# Designing a minibinder for a bacterial antitoxin

How do you cover a surface that is both greasy and highly charged? The site on this bacterial antitoxin is mostly helical, with leucines and other nonpolar side chains interspersed among acidic and basic ones. A binder that shields the nonpolar groups from water must also accommodate the charges beside them.

Target sequence: MNQQITIEVSEQVWRRANILAQRNQSKPEHVLGEWLEETVSETQIEDLTDEEILALTENKFDDEQQNNFSLLLEHNREGTLNDERKRELDEMMRIYENGLLRKSKALRVAVERGLIAPLAG

Starting binder, 86 residues: MSFFKKKKSKLSEKEKKAFEKLEKFLEKAEDEDDDEVKRSLKFFKDIVDELEKLLEQGRSTIEEVLKFLSREFSGLIVAIFSRIER

Computed backbone of the complex, before any changes:
Amino acid sequence: MNQQITIEVSEQVWRRANILAQRNQSKPEHVLGEWLEETVSETQIEDLTDEEILALTENKFDDEQQNNFSLLLEHNREGTLNDERKRELDEMMRIYENGLLRKSKALRVAVERGLIAPLAG
Amino acid sequence: MSFFKKKKSKLSEKEKKAFEKLEKFLEKAEDEDDDEVKRSLKFFKDIVDELEKLLEQGRSTIEEVLKFLSREFSGLIVAIFSRIER
């Protein structure tokens, strides 16, 4: 469940968030939220317990998420998405990409810790 | 991507085909002038870098890495191609 908070950020941080938000046609608050999530994800992966690492190696969209993602991709290829649905696709792409990167980092750490065999071959 | 080039001479025929497919994908994506394609390509390169650490440690073969990329990241590859071909 998402939480809402109010924070103060430096002028430099705000400026960079606004620049990126304009390029992505989003809000600077959304950009800041994504940066925080990325920072937490990156700094925590090597600190996670073996059980948490193994859980991340199984990370993927559930069937409902995958079906929605596939439909958005198909409609995008056909050129039939309105602007709101294009934004939804972009958000789902971000979630998908971040999830895959975390999964890849978790797989590396799991192999380094000896929790799983090297990638199946 | 220099790692893949260095290992190319040691590859089986199946591995060479998988590597050629990956090279073709990367060449097409790098030529694209779309901010979303560039962002997706950065994520893909970051993923490959994580898996390359396993190759450098000797913990995985190039074939295992390529099969893993093809299997687990096919959706990302499809998504990137859908934006390029649009």

All structures and binding effects described here are computed predictions, not experimental measurements.

The binder faces the target mainly through its helices 2 and 3. Each round makes substitutions in the template, meaning the best binder so far, and is judged against it. Substitutions carry forward only when they produce a new template.

## Round 1

What happens on changing arginine 59 to asparagine? This binder loop residue rests against target Val111.

Prediction: The substitution is neutral, and the starting design remains the template. Asn59 still touches Val111, suggesting that this contact needs neither arginine's length nor its charge.

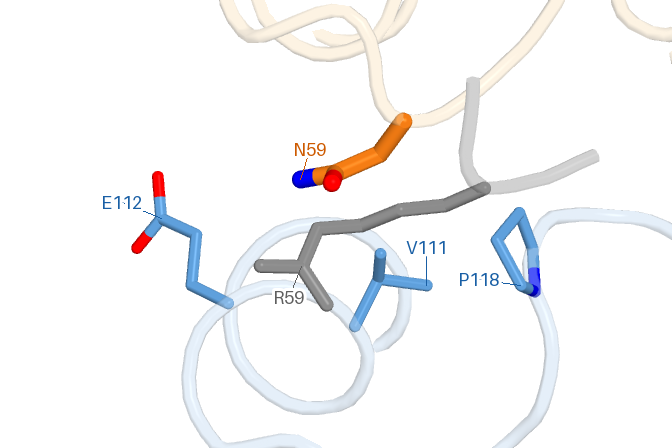
Arginine 59 to asparagine near target Val111, Glu112 and Pro118, with the old side chain gray, the new one orange and target residues blue. The close-ups each come from a single predicted structure, whose polar contacts are dashed; the text follows the consensus of the predictions, so the two can differ.

## Round 2

What follows from changing phenylalanine 43 to valine, leucine 76 to tyrosine and alanine 79 to arginine? On helix 2, Phe43 covers target Glu97, Asn98 and Leu101. On helix 3, Leu76 touches target Tyr96 and Glu97, and Ala79 meets target Leu73 and Met93.

Prediction: The combination is tolerated, without gain. Val43 keeps only Glu97. Tyr76 adds target Leu100 but loses a backbone hydrogen bond to Tyr96, while Arg79 hydrogen-bonds to target Gln66 and touches Phe69, Leu73 and Tyr96. Gains and losses may cancel.

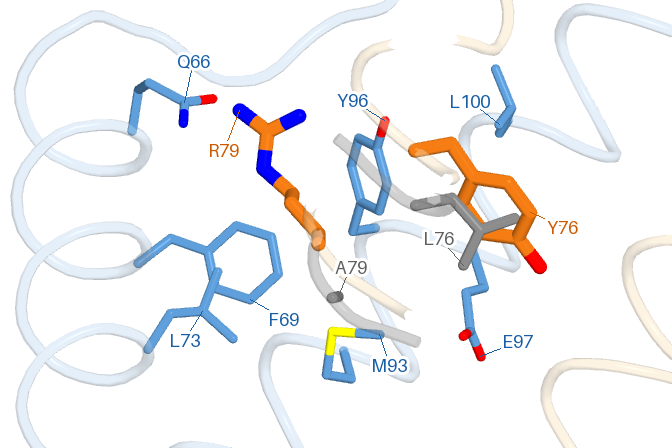
Alanine 79 to arginine and leucine 76 to tyrosine, with target Gln66, Phe69, Tyr96 and Leu100.

## Round 3

How does the binder respond to serine 40 to alanine, glutamate 72 to lysine and arginine 83 to tyrosine? Ser40 on helix 2 hydrogen-bonds to target Glu97. On helix 3, Glu72 and Arg83 form salt bridges with target Lys103 and Asp90, respectively.

Prediction: The modelled interface deteriorates sharply, and the binder cannot be placed reliably. Removing these polar pairings while setting a lysine opposite Lys103 is a likely cause, though the blame cannot be divided.

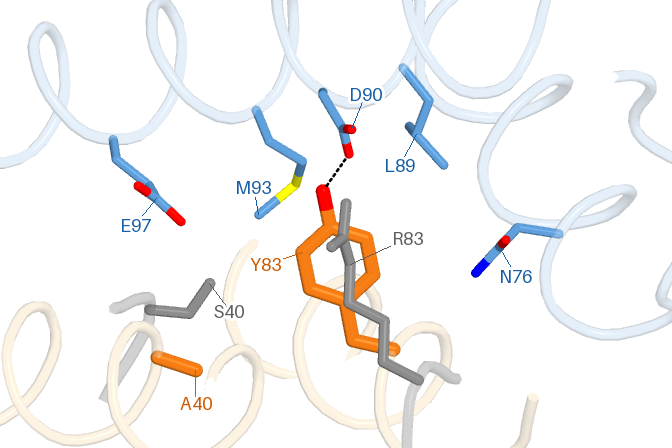
Arginine 83 to tyrosine and serine 40 to alanine, with target Asp90, Met93 and Glu97.

## Round 4

What do leucine 76 to tyrosine and alanine 79 to arginine do when binder Phe43 stays? Leu76 lies against target Tyr96 and Glu97, and Ala79 against target Leu73 and Met93.

Prediction: The pair is expected to impair binding, and no dependable arrangement emerges. Only position 43 differs from round 2, so the smaller valine may have made room for these larger side chains.

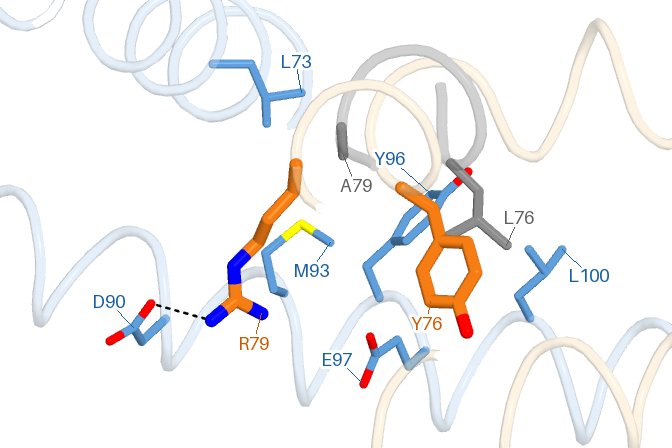
Leucine 76 to tyrosine and alanine 79 to arginine, with target Leu73, Met93 and Tyr96.

## Round 5

What is the effect of glutamate 72 to alanine with arginine 83 to glutamate? The original residues pair with target Lys103 and Asp90.

Prediction: The change is strongly deleterious, leaving the binder's position uncertain. Alanine cannot form a salt bridge, and Glu83 would probably repel Asp90. Either or both could be responsible.

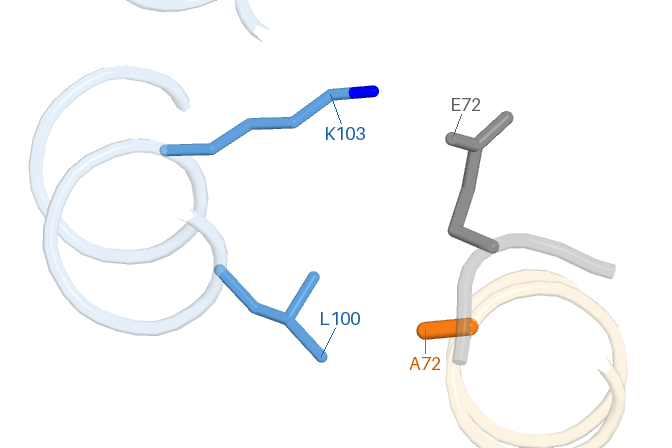
Glutamate 72 to alanine, with target Leu100 and Lys103.

## Round 6

What comes of glutamate 50 to serine, glutamate 64 to tryptophan and glutamate 72 to valine? Glu50 on helix 2 touches target Lys105 and forms a salt bridge with Arg108. On helix 3, Glu64 meets target Leu119 and Ala120, and Glu72 pairs with target Lys103.

Prediction: Modelled binding diminishes greatly, with no credible complex. Stripping acids from opposite a basic stretch of the target is a plausible cause, although the bulky tryptophan may contribute.

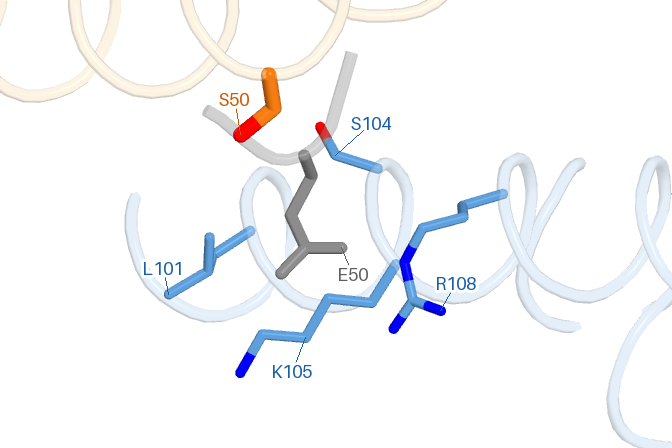
Glutamate 50 to serine, with target Lys105 and Arg108.

## Round 7

How do lysine 67 to glutamate and alanine 79 to arginine fare? Lys67 on helix 3 has no consistent partner, while Ala79 touches target Leu73 and Met93.

Prediction: Together they are neutral. Glu67 finds no lasting contact. Arg79 touches Met93 and pairs with target Asp90, but binder Arg83 loses its own bridge to that aspartate, so the arginines appear simply to trade roles.

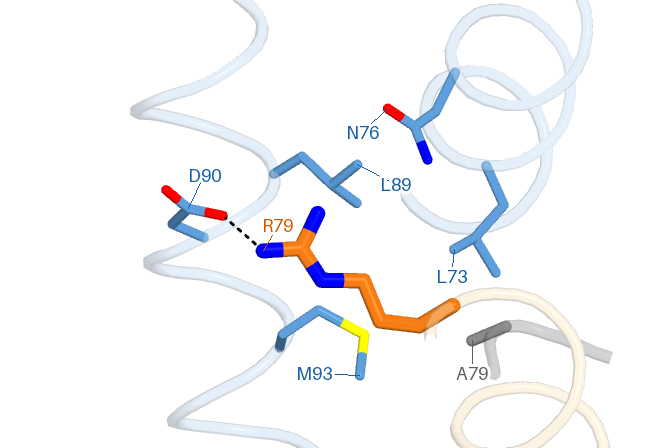
Alanine 79 to arginine, with target Leu73, Asp90 and Met93.

## Round 8

What if the only substitution is phenylalanine 68 to glutamate? This helix 3 ring leans on target Leu107.

Prediction: The substitution is damaging, and the binding geometry becomes uncertain. A carboxylate is costly to remove from water and probably makes a poor neighbor for leucine.

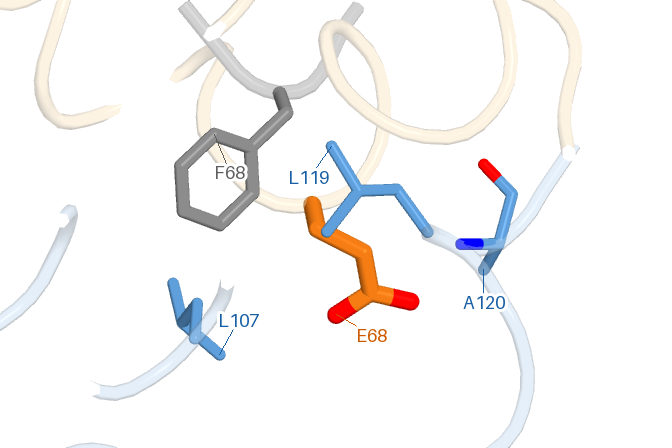
Phenylalanine 68 to glutamate, overlaid on the earlier design's pose, with target Leu107, Leu119 and Ala120.

## Round 9

What does glutamate 50 to methionine do? Binder Glu50 lies along target Lys105 and pairs with target Arg108.

Prediction: It is expected to impair binding severely, and no reliable placement remains. Methionine offers similar reach without the charge, which suggests that the carboxylate is what matters here.

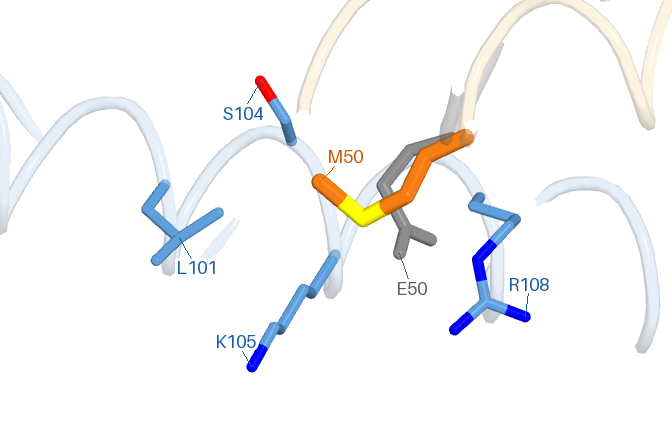
Glutamate 50 to methionine, with target Ser104, Lys105 and Arg108.

## Round 10

What about glutamate 50 to leucine with lysine 53 to glutamine? Both helix 2 residues meet target Arg108, Glu50 through a salt bridge and Lys53 as a nearby like charge.

Prediction: The modelled interface deteriorates greatly and has no well-defined geometry. Any relief from removing the lysine's charge seems outweighed by losing Glu50, consistent with round 9.

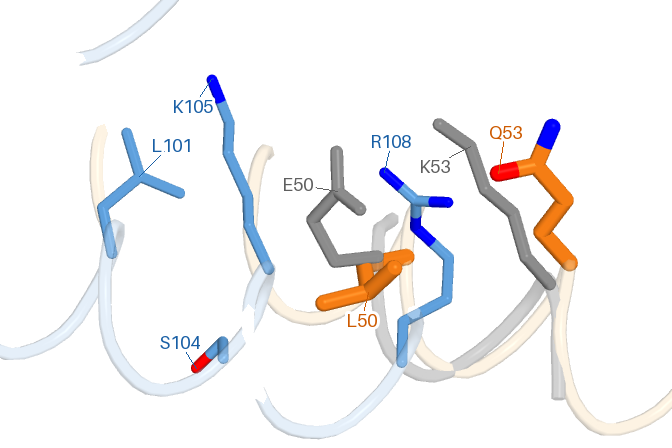
Glutamate 50 to leucine and lysine 53 to glutamine, overlaid on the earlier design's pose, with target Lys105 and Arg108.

## Round 11

How does phenylalanine 43 to tyrosine affect the design? The binder's ring spans target Glu97, Asn98 and Leu101.

Prediction: The substitution is tolerated but not adopted. Tyr43 keeps the same partners, so its hydroxyl seems to add little. Elsewhere, binder Glu64 loses touch with target Leu119.

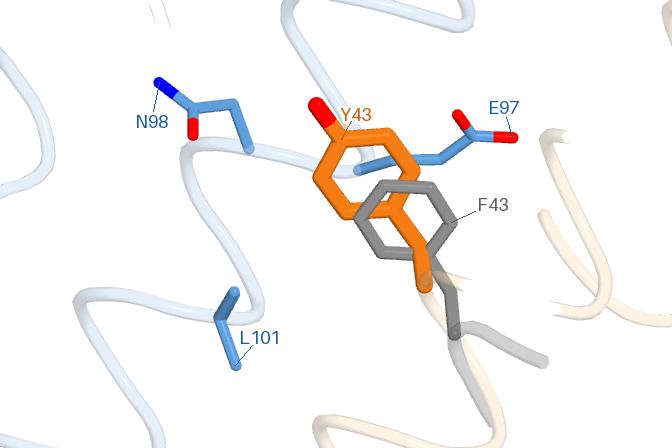
Phenylalanine 43 to tyrosine, with target Glu97, Asn98 and Leu101.

## Round 12

What results from arginine 39 to serine, phenylalanine 68 to tryptophan and arginine 83 to aspartate? Arg39 on helix 2 pairs with target Glu97 and sits against the like-charged target Arg94. Phe68 touches target Leu107, and Arg83 pairs with target Asp90.

Prediction: The set is deleterious, with no trustworthy contacts to inspect. Lost salt bridges, an acid facing Asp90 and a larger ring are all possible causes.

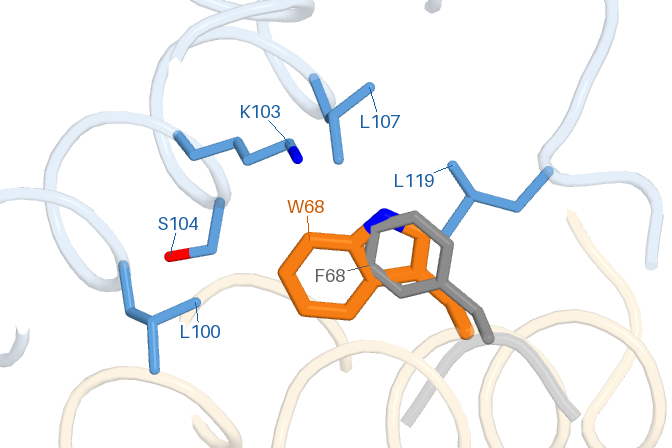
Phenylalanine 68 to tryptophan, with target Lys103, Leu107 and Leu119.

## Round 13

What happens with lysine 53 to isoleucine, glutamate 64 to glutamine and phenylalanine 68 to methionine? Lys53 lies against target Arg108, Glu64 against target Leu119 and Ala120, and Phe68 against target Leu107.

Prediction: The modelled interface improves, and this variant becomes the template. Ile53 retains the Arg108 contact, Gln64 only grazes target Pro118 and Leu119, and Met68 reaches both Leu107 and Leu119. Binder Phe73 gains target Ser104 and Leu107, while some contacts lapse, including binder Asp46 with target Leu101. Reduced repulsion and methionine's flexibility may both help, but neither is isolated.

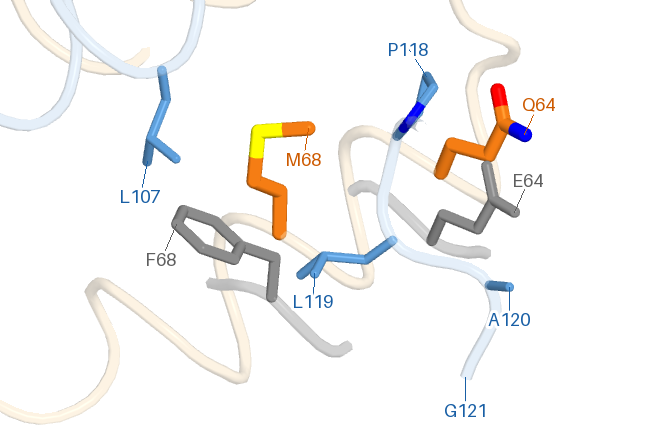
Glutamate 64 to glutamine and phenylalanine 68 to methionine, with target Leu107, Pro118 and Leu119.

## Round 14

How does this template respond to phenylalanine 43 to glutamate and leucine 51 to phenylalanine? Phe43 covers target Glu97, Asn98 and Leu101, while Leu51 on helix 2 just brushes target Ser104.

Prediction: The pair is highly damaging, and the binder has no convincing placement. Glu43 would give up nonpolar surface and bring negative charge near Glu97, a plausible cause that this round cannot separate from the effect of Phe51.

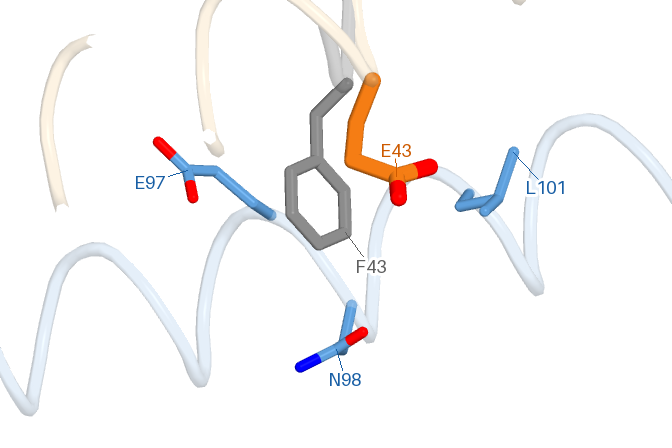
Phenylalanine 43 to glutamate, overlaid on the earlier design's pose, with target Glu97, Asn98 and Leu101.

## Round 15

What does leucine 76 to tyrosine do alone? Binder Leu76 now nestles against target Tyr96 and Leu100, with a backbone hydrogen bond to Tyr96.

Prediction: Computed binding diminishes sharply, and the complex is poorly defined. The larger, more rigid tyrosine may fit badly here. Its tolerance in round 2, alongside binder Val43 and Arg79, suggests that the cost depends on its surroundings.

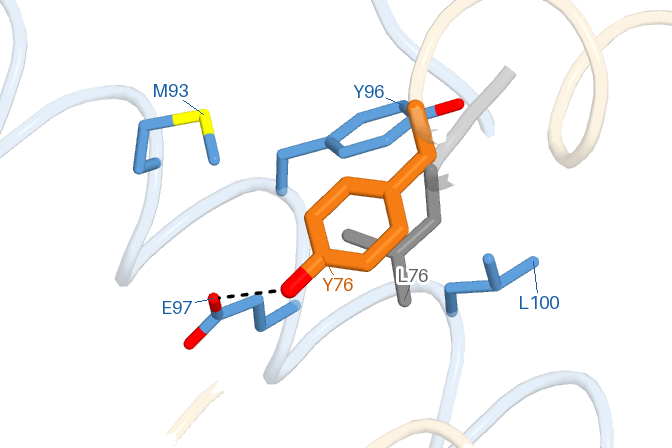
Leucine 76 to tyrosine, with target Met93, Tyr96, Glu97 and Leu100.

## Round 16

What follows from phenylalanine 73 to threonine? This helix 3 ring contacts target Leu100, Ser104 and Leu107.

Prediction: The substitution is beneficial and enters the template. Thr73 makes no persistent target contact. Binder Glu72 now lies against target Lys103 and Leu107, and Asp46 regains target Leu101, but Glu50 loses target Ser104 and Met68 loses Leu107. The contacts do not clearly explain the gain; perhaps a smaller residue lets its neighbors settle.

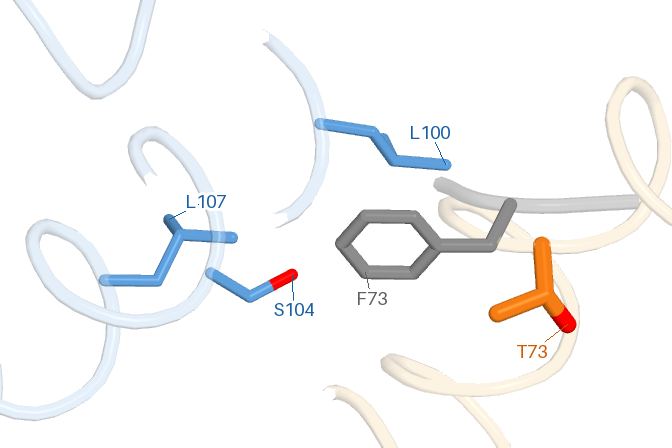
Phenylalanine 73 to threonine, with target Leu100, Ser104 and Leu107.

## Round 17

What is the effect of leucine 51 to phenylalanine with serine 60 to tryptophan? Leu51 scarcely reaches target Ser104, and Ser60, in the binder's loop, touches target Pro118.

Prediction: The pair is expected to boost binding and gives a new template. Phe51 presses against target Ser104 and Leu107, and Trp60 against target Val111. Binder Arg59 and Met68 regain Val111 and Leu107, respectively, though binder Arg71 loses target Leu119. Added nonpolar coverage probably helps, with the credit unassigned between the rings. The result also points toward Glu43 as the problem in round 14, although that template differed.

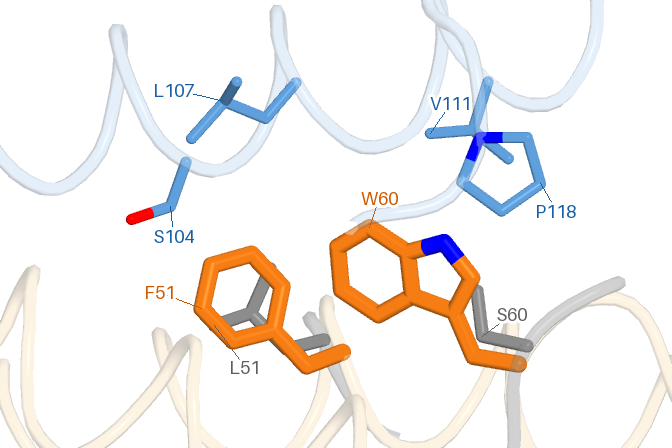
Serine 60 to tryptophan and leucine 51 to phenylalanine, with target Ser104, Leu107, Val111 and Pro118.

## Round 18

How do phenylalanine 43 to lysine and glutamine 64 to isoleucine fare? Phe43 still covers target Glu97, Asn98 and Leu101, and Gln64 now hydrogen-bonds to the backbone of target Leu119.

Prediction: The modelled interface holds steady, so the template stays. Lys43 touches Glu97 and hydrogen-bonds to Asn98, while Ile64 rests on Leu119. Binder Lys67 loses a hydrogen bond to the backbone of target Ala120. Unlike glutamate, lysine complements Glu97, which may offset losing the ring.

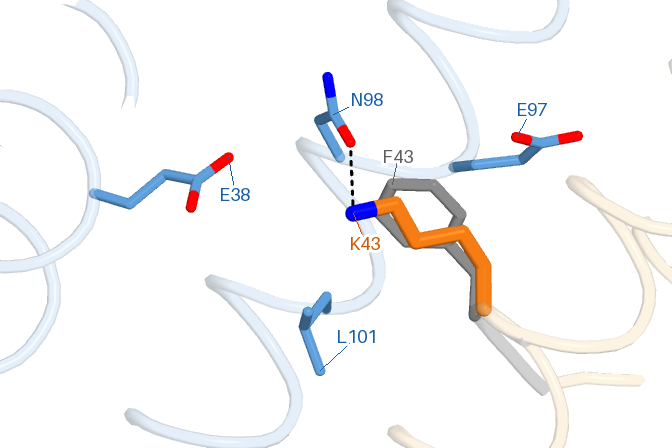
Phenylalanine 43 to lysine, with target Glu97, Asn98 and Leu101.

## Round 19

What comes of arginine 39 to threonine? In this template, binder Arg39 touches target Arg94, bringing positive charges together.

Prediction: The substitution is neutral and is not kept. Thr39 still touches Arg94, suggesting that the repulsion costs little.

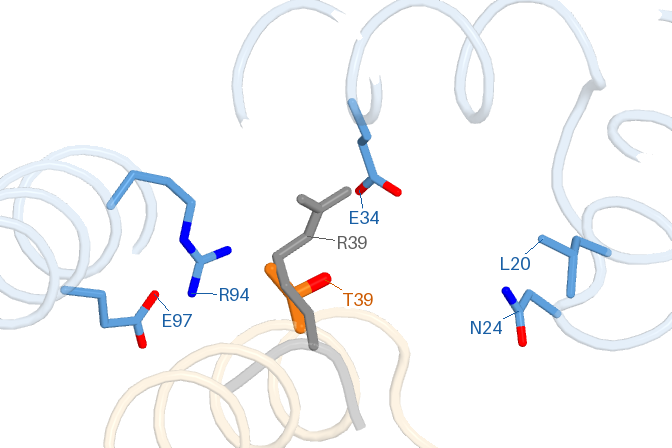
Arginine 39 to threonine, with target Arg94 and Glu97.

## The best design and what the target favors

The round 17 design is the best overall, with a confidently modelled interface and a large predicted improvement over the start. It carries Ile53, Gln64 and Met68 from round 13, Thr73 from round 16, and Phe51 and Trp60 from round 17.

Final sequence: MSFFKKKKSKLSEKEKKAFEKLEKFLEKAEDEDDDEVKRSLKFFKDIVDEFEILLEQGRWTIEQVLKMLSRETSGLIVAIFSRIER

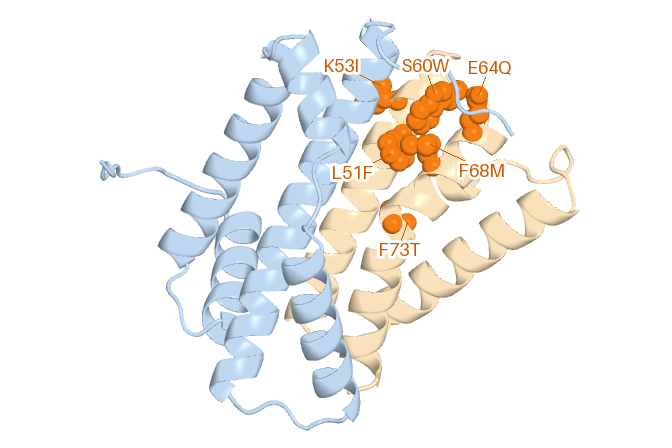
The final complex, with the target pale blue, the binder pale orange and side chains that differ from the start as orange spheres.

The predictions favor matched charges: binder Glu50 opposite target Lys105 and Arg108, Glu72 opposite target Lys103, and Arg83 opposite target Asp90. The evidence is clearest for Glu50, since the others change only in combinations.

They also favor fitted nonpolar surface. Binder Ile47 and Leu76 cover the region around target Leu100, Phe51 and Met68 meet target Leu107, and Leu54 and Trp60 meet target Val111, although Ile47 and Leu54 are never varied. Uncharged Ile53 appears to suit target Arg108. Bulk is not always an advantage, as binder position 73 does better with threonine than phenylalanine. Positions 39 and 59 allow smaller polar residues, and position 43 accepts phenylalanine, tyrosine or, alongside Ile64, lysine.

On the binder, the predictions argue against removing the matched charges, placing an acid at position 68 or probably 43, and enlarging Leu76 to tyrosine on its own.